The target is a DNA-binding response regulator of the OmpR family, from Sphingobacteriaceae.

Target sequence: MKRILVIEDDQDIADIVEYALTEKYMVQTQTDNNLILNSIENFTPDLIMLDNQLGQKNAPEIIKQIKSVDAYKNIPFVLFSGHHDIKRIAIEIDADAYLAKPFSLVDLYSCIDLVLTDCA

Starting minibinder sequence: MKKDLEKAFEAMYRVIEKFREGISRSNVELALEFAKEFAKMNGGKISEFMREVLKELEEVLKENQ

In silico complex, binder last:
Amino acid sequence: MKRILVIEDDQDIADIVEYALTEKYMVQTQTDNNLILNSIENFTPDLIMLDNQLGQKNAPEIIKQIKSVDAYKNIPFVLFSGHHDIKRIAIEIDADAYLAKPFSLVDLYSCIDLVLTDCA
Amino acid sequence: MKKDLEKAFEAMYRVIEKFREGISRSNVELALEFAKEFAKMNGGKISEFMREVLKELEEVLKENQ
């Protein structure tokens, strides 16, 4: 099974998204930005989902932190956000895909499976 | 397993509480979309608590746009 790390500062959203994903994937969530690199090292994800309030500009800092480690810089990532300009932001930070909140389970699964296939 | 479904709905209820405190409409919208899908996956056989959470997700979005 492919391994999905969900980076999400809201524990309740993390729990909801984890429940949606555990039927198809191995899943770990991380809500503490200080522990993201530890989670990547310990879990070895195939894909990272990143929920971030882009008005606070947290996504660029998190991606920069991950990409500063050569071993992790090629892990594909999917941005998910409620921000109306998510497509432009995803292009700016070079995300492999994006999901605008709210999204369906079908869209969630299709997005992850496509990114995992294209980045293999 | 199905026992984690109730925990997912408990998390959705807390998302409603956060929204009433002024936090993130888009998270309530996501919770509603997923609550509908989780109910469908369970054949519509959800607890009274889960039905109330689903109803409240719909209502809070209506009241507060």

All structures and changes in binding described here are computational predictions, with no laboratory measurement behind them.

## Variant 1

The binder substitutions Met1→Ser + Glu33→Gln increase predicted affinity over the starting design. Position 1, in a loop, only grazes target Tyr19 in either form, and position 33, in helix 2, stays against target Ser104. Nearby, binder Glu37 gains contact with that serine and a hydrogen bond to the backbone of target Leu105. Removing a negative charge one helical turn away may let Glu37 settle there, although neither substitution is tested alone. Both are kept, and this variant becomes the incumbent.

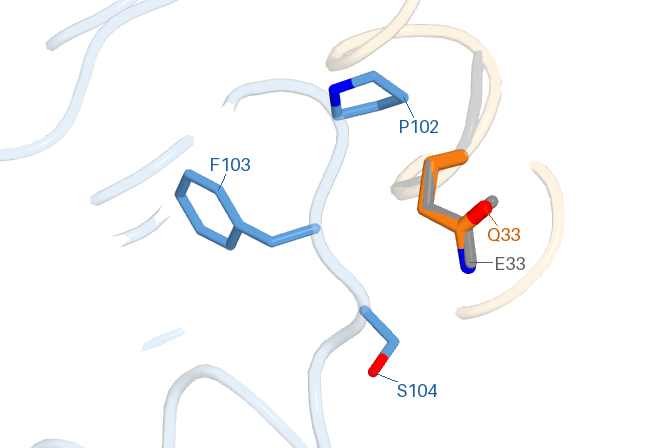
Glu33→Gln, with the old side chain in gray, the new one in orange, and target Pro102, Phe103 and Ser104 in blue. These views use one predicted model apiece and draw its polar contacts as dashes; a bond that most other predictions lack is treated as absent in the text.

## Variant 2

With Arg14→Ser + Glu29→Lys, computed binding goes down sharply. In helix 1, Ser14 still touches target Asp12 but cannot form the salt bridge that arginine makes with it. In helix 2, position 29 reverses its charge while remaining against target Pro102. The lost salt bridge is the most visible explanation, though the charge reversal may contribute. The incumbent is retained.

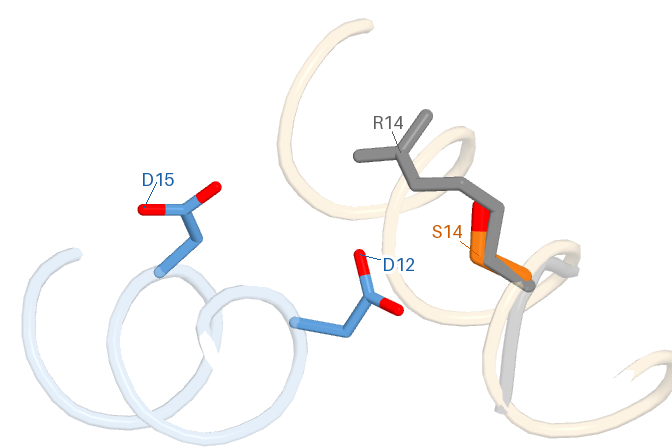
Arg14→Ser beside target Asp12 and Asp15.

## Variant 3

Asn27→Gln + Leu30→Met, both in helix 2, scores below the incumbent. Gln27 preserves the contact with target Ile13 and the hydrogen bond to target Lys101. Met30 keeps leucine's partners in the target loop, Lys101, Pro102 and Phe103, and also reaches target Ile13. Binder Ser26, however, loses touch with that lysine. The longer side chains may disturb how helix 2 sits against the loop, even though their chemistry is little changed.

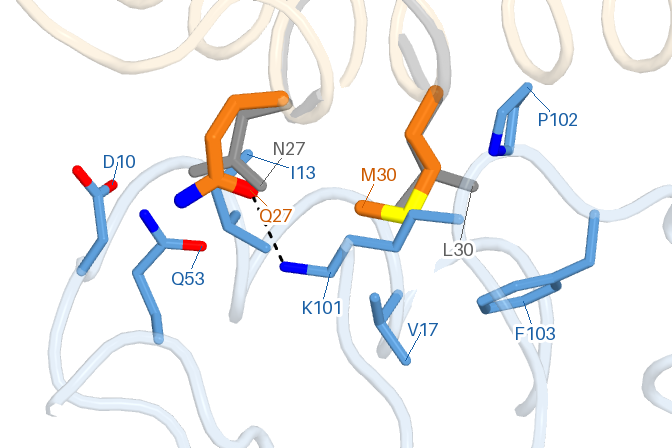
Asn27→Gln + Leu30→Met among target residues including Ile13, Lys101, Pro102 and Phe103.

## Variant 4

In helix 1, Ala11→Pro + Arg14→Asn gives a predicted loss. Pro11 retains alanine's contacts with target Asp12 and Ile16 and adds target Asp15. Asn14 exchanges the salt bridge to target Asp12 for a hydrogen bond. Either change could be costly: a neutral amide does not complement the acid's charge, and proline lacks the backbone NH needed for regular helical hydrogen bonding. Neither is carried forward.

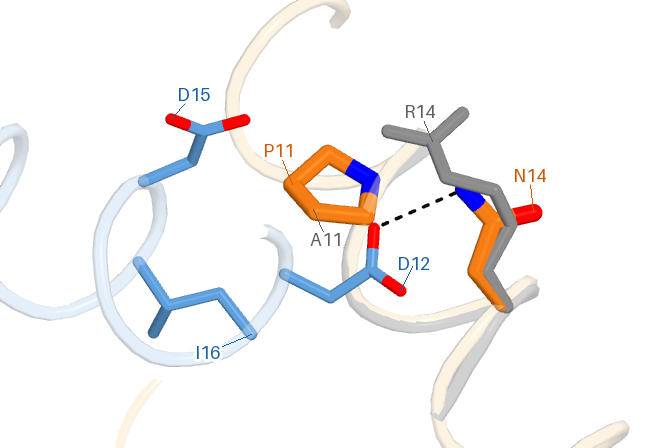
Ala11→Pro + Arg14→Asn with target Asp12, Asp15 and Ile16.

## Variant 5

Ala11→Tyr + Leu30→Trp decreases predicted affinity greatly. Tyr11 adds target Asp15 to its neighbors. Trp30 gives up target Lys101 and extends to Ile13, Ile16 and Val17 on the target helix. Meanwhile, binder Ser26 loses target Lys101, and binder Phe34 trades target Val17 for Ser104. The large rings may win their new contacts by displacing well-placed neighbors, so touching more of the target need not mean fitting it better.

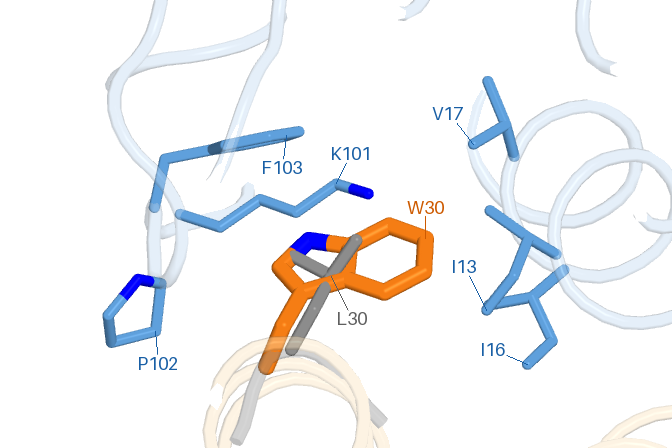
Leu30→Trp with target Ile13, Ile16, Val17 and Lys101 to Phe103.

## Variant 6

Glu29→Asn + Glu37→Arg, both in helix 2, produces a large predicted loss. Asn29 lies against target Pro102, as the glutamate does. Arg37 still touches target Leu105 but loses the hydrogen bond to its backbone and the contact with target Ser104. Binder Leu30 and Gln33 also part from target Pro102 and Ser104, respectively. A carboxylate can accept a hydrogen bond from a backbone NH, whereas arginine's side chain cannot, which plausibly accounts for some of the loss.

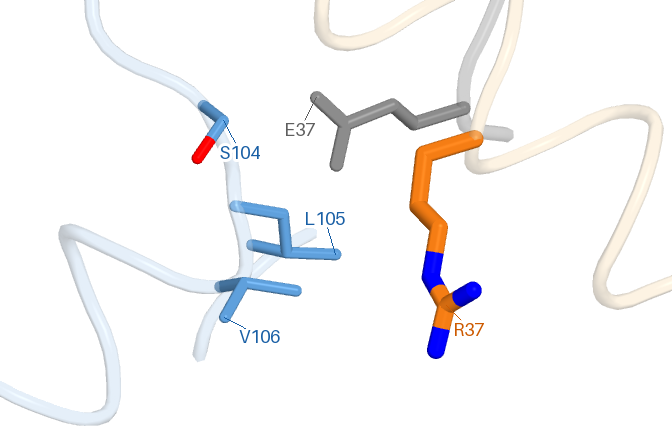
Glu37→Arg next to target Ser104, Leu105 and Val106.

## Variant 7

The variant carrying Met12→Pro + Ser26→Val scores far below the incumbent. Pro12 keeps methionine's contact with target Ile16, and Val26 touches target Gly82 as well as Lys101. The lost contacts lie farther away: binder Asp4 leaves target Tyr19, and binder Glu37 loses target Ser104 and its hydrogen bond to the target backbone. Proline within helix 1 and a β-branched valine in helix 2 are both unfavorable for helical structure, and may shift the whole binding face.

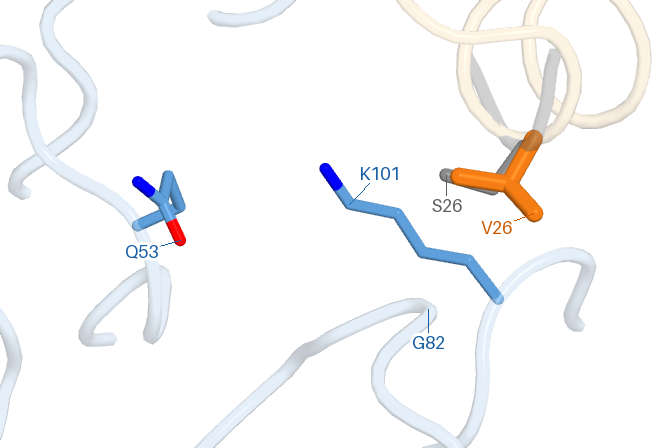
Ser26→Val near target Gln53, Gly82 and Lys101.

## Variant 8

When Leu30→Phe + Glu37→Arg is introduced, computed binding drops steeply. Like tryptophan, Phe30 leaves target Lys101 and reaches target Ile13, Ile16 and Val17. That lysine also loses its contact with binder Ser26 and its hydrogen bond with binder Asn27. Arg37 again lacks the hydrogen bond to the backbone of target Leu105. Each substitution repeats a disruption seen earlier, so their shares of the loss cannot be separated.

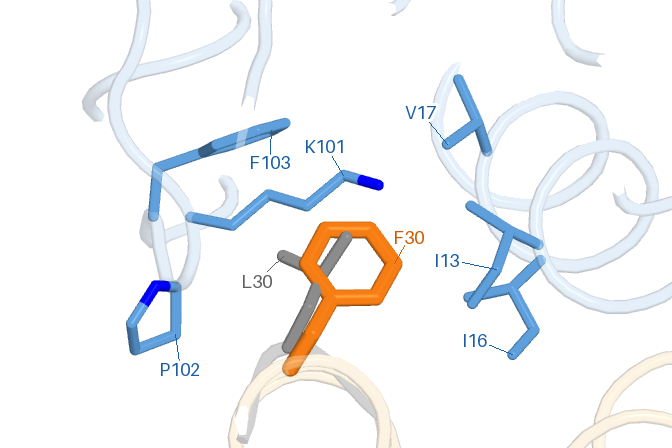
Leu30→Phe amid target Ile13, Ile16, Val17 and Lys101 to Phe103.

## Variant 9

Ala8→Lys + Gln33→His brings a large decrease in predicted affinity. Lys8, in helix 1, remains against target Tyr19, but binder Asp4 and Leu5 both lose that ring. His33 moves from target Ser104 to Pro102. A new salt bridge between binder Arg14 and target Asp15 evidently does not compensate. A small residue at position 8 may be what lets its neighbors close around the tyrosine, although the histidine could also be responsible.

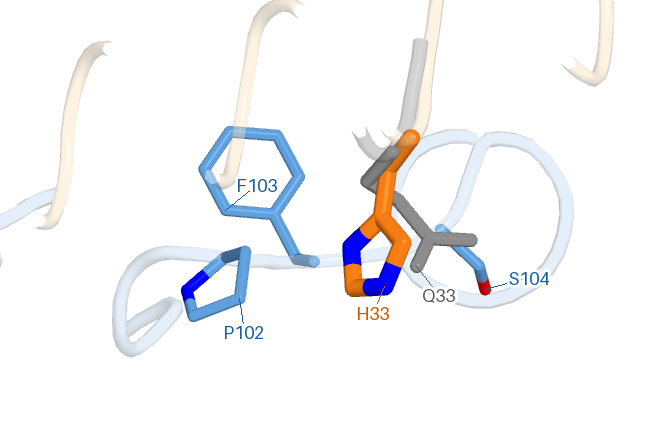
Gln33→His alongside target Pro102, Phe103 and Ser104.

## Variant 10

Ser26→Ala + Met41→Gln, both in helix 2, leaves computed binding essentially unchanged. Ala26 rests against target Lys101 just as serine does, suggesting that the hydroxyl adds little. Position 41 only brushes target Glu23 and Leu105 with either side chain. Variant 1 remains the incumbent.

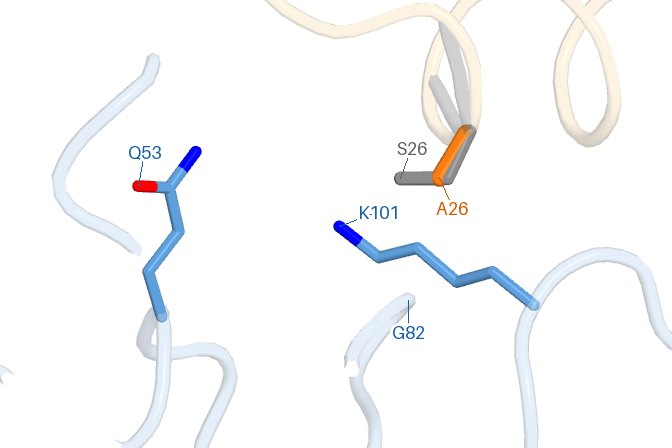
Ser26→Ala with target Gln53, Gly82 and Lys101.

## Variant 11

With Val28→Leu + Phe34→Leu, both in helix 2, computed binding goes up. Position 28 has no consistent contact with the target before or after. Leu34 keeps target Ile16 and Leu105 but gives up phenylalanine's contacts with target Val17, Ala20 and Phe103, so the contacts alone do not explain the gain. The smaller side chain might let the surfaces settle together, or Leu28 might stabilize the helix, since leucine favors helices more than valine does. Both substitutions pass into the new incumbent.

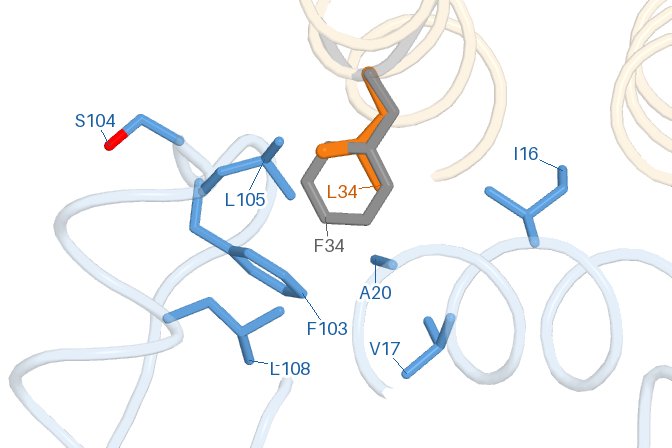
Phe34→Leu among target residues including Ile16, Val17, Ala20, Phe103 and Leu105.

## Variant 12

Asp4→Gly + Asn27→Asp scores below the new incumbent. Gly4, in helix 1, loses most of the contact that aspartate makes with target Tyr19. Asp27 stays on target Ile13 and turns the hydrogen bond with target Lys101 into a salt bridge, but also lies near the like charge of target Asp51. Binder Lys7 gains a salt bridge to target Asp15. Repulsion, reduced packing or glycine's flexibility may outweigh the added ion pairs.

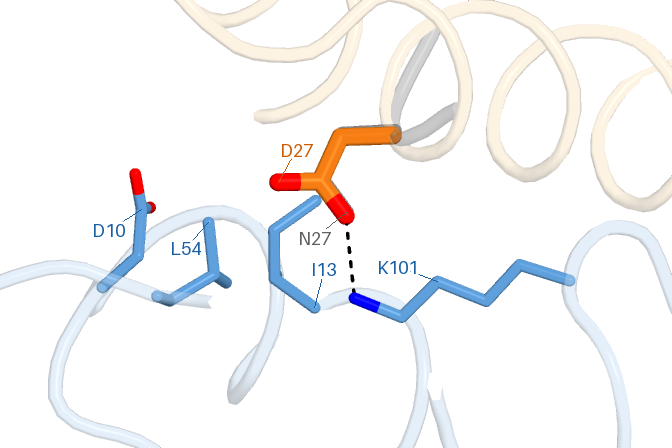
Asn27→Asp with target Asp10, Ile13, Leu54 and Lys101.

## Variant 13

For Met12→Gly + Asn27→Asp, the predicted loss is large. Gly12 scarcely reaches target Ile16, against which methionine packs, and binder Phe38 loses target Leu105. Asp27 again pairs with target Lys101 while lying close to target Asp51. Because variant 12 shares Asp27, the deeper loss here points to position 12, where glycine probably costs both hydrophobic packing and helix stability.

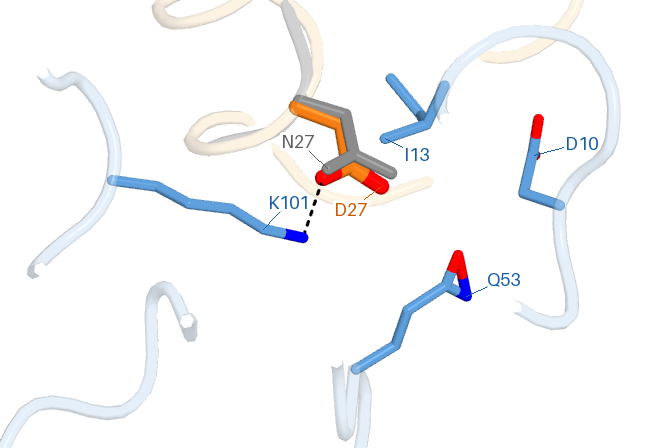
Asn27→Asp beside target Asp10, Ile13, Gln53 and Lys101.

## Variant 14

Ser26→Ala + Asn27→Asp decreases predicted affinity. Ala26 keeps target Lys101 and adds target Gly82. Asp27 forms its salt bridge to the lysine, this time without a close approach to target Asp51, so that particular repulsion cannot be the whole explanation. Since Ala26 is tolerated in variant 10, the aspartate is the likelier cause. Stripping water from a carboxylate beside target Ile13 may cost more than the salt bridge returns.

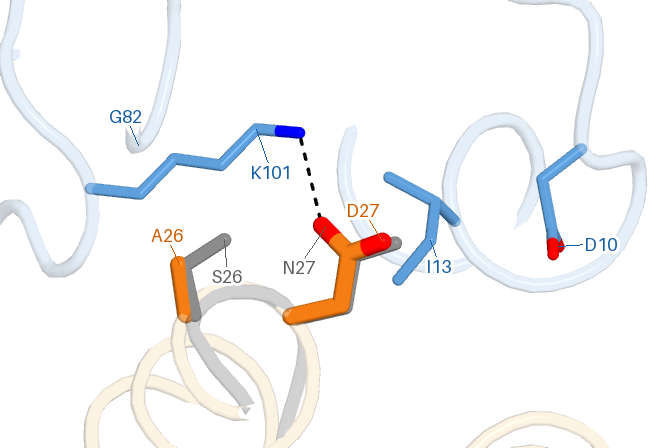
Ser26→Ala + Asn27→Asp near target Asp10, Ile13, Gly82 and Lys101.

## Variant 15

Tyr13→Ala + Lys45→Asp scores about level with the incumbent. Neither binder position 13, in helix 1, nor position 45, in a loop, makes lasting contact with the target in either form. This probably explains why removing a ring and reversing a charge matter so little. The substitutions are not adopted.

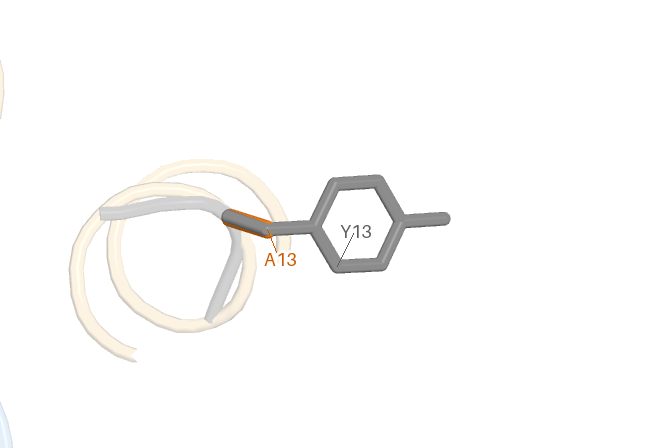
Tyr13→Ala in the binder, with no target residue near enough to be shown.

## Variant 16

Ser26→Ala + Val60→Thr makes no appreciable difference to predicted affinity. Ala26 maintains the contact with target Lys101, and position 60, in helix 3, does not engage the target with either residue. The repeated tolerance of Ala26 strengthens the inference that Asp27 causes the loss in variant 14. The incumbent stands.

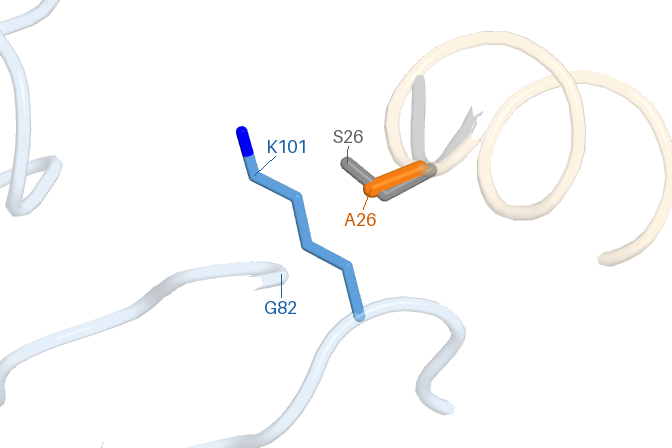
Ser26→Ala next to target Gly82 and Lys101.

## The resulting design

The best design is variant 11, which carries Met1→Ser + Val28→Leu + Glu33→Gln + Phe34→Leu. It scores above the starting design, and its interface is predicted with confidence.

Final sequence: SKKDLEKAFEAMYRVIEKFREGISRSNLELALQLAKEFAKMNGGKISEFMREVLKELEEVLKENQ

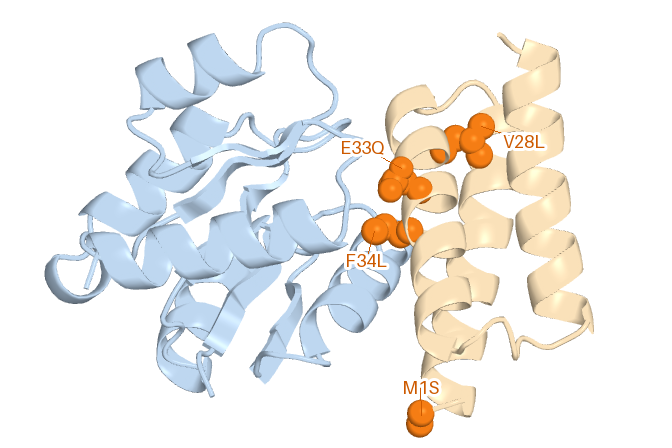
The final complex, with the target in pale blue, the binder in pale orange, and side chains that differ from the start as orange spheres.

The predictions favor a compact hydrophobic center with polar partners at its edges, although the paired substitutions make each positional preference an inference. Binder Ala11, Met12, Leu34 and Phe38 cover target Ile16, with the last two also meeting target Leu105, while binder Asp4, Leu5 and Ala8 gather around target Tyr19. The favored designs keep small side chains at positions 8 and 11, a substantial hydrophobic one at 12, and leucine at 34 and at 30, which lies against the target loop from Lys101 to Phe103.

At the edges, the predictions favor positive charge facing the target's acids: binder Arg14 pairs with target Asp12, and binder Lys18, never varied, with target Asp10 and Asp12. On helix 2, they favor a neutral Asn27 bonded to target Lys101, Gln33 against target Ser104, and Glu37 bonded to the backbone of target Leu105. Serine or alanine serves at position 26.

The changes to avoid are those that accompany predicted losses: proline or glycine in helix 1, bulk at 8 or 11, a longer or aromatic side chain at 30, aspartate at 27, arginine at 37, and removal of the charge at 14. On this target, an extra contact or salt bridge does not by itself promise a predicted gain.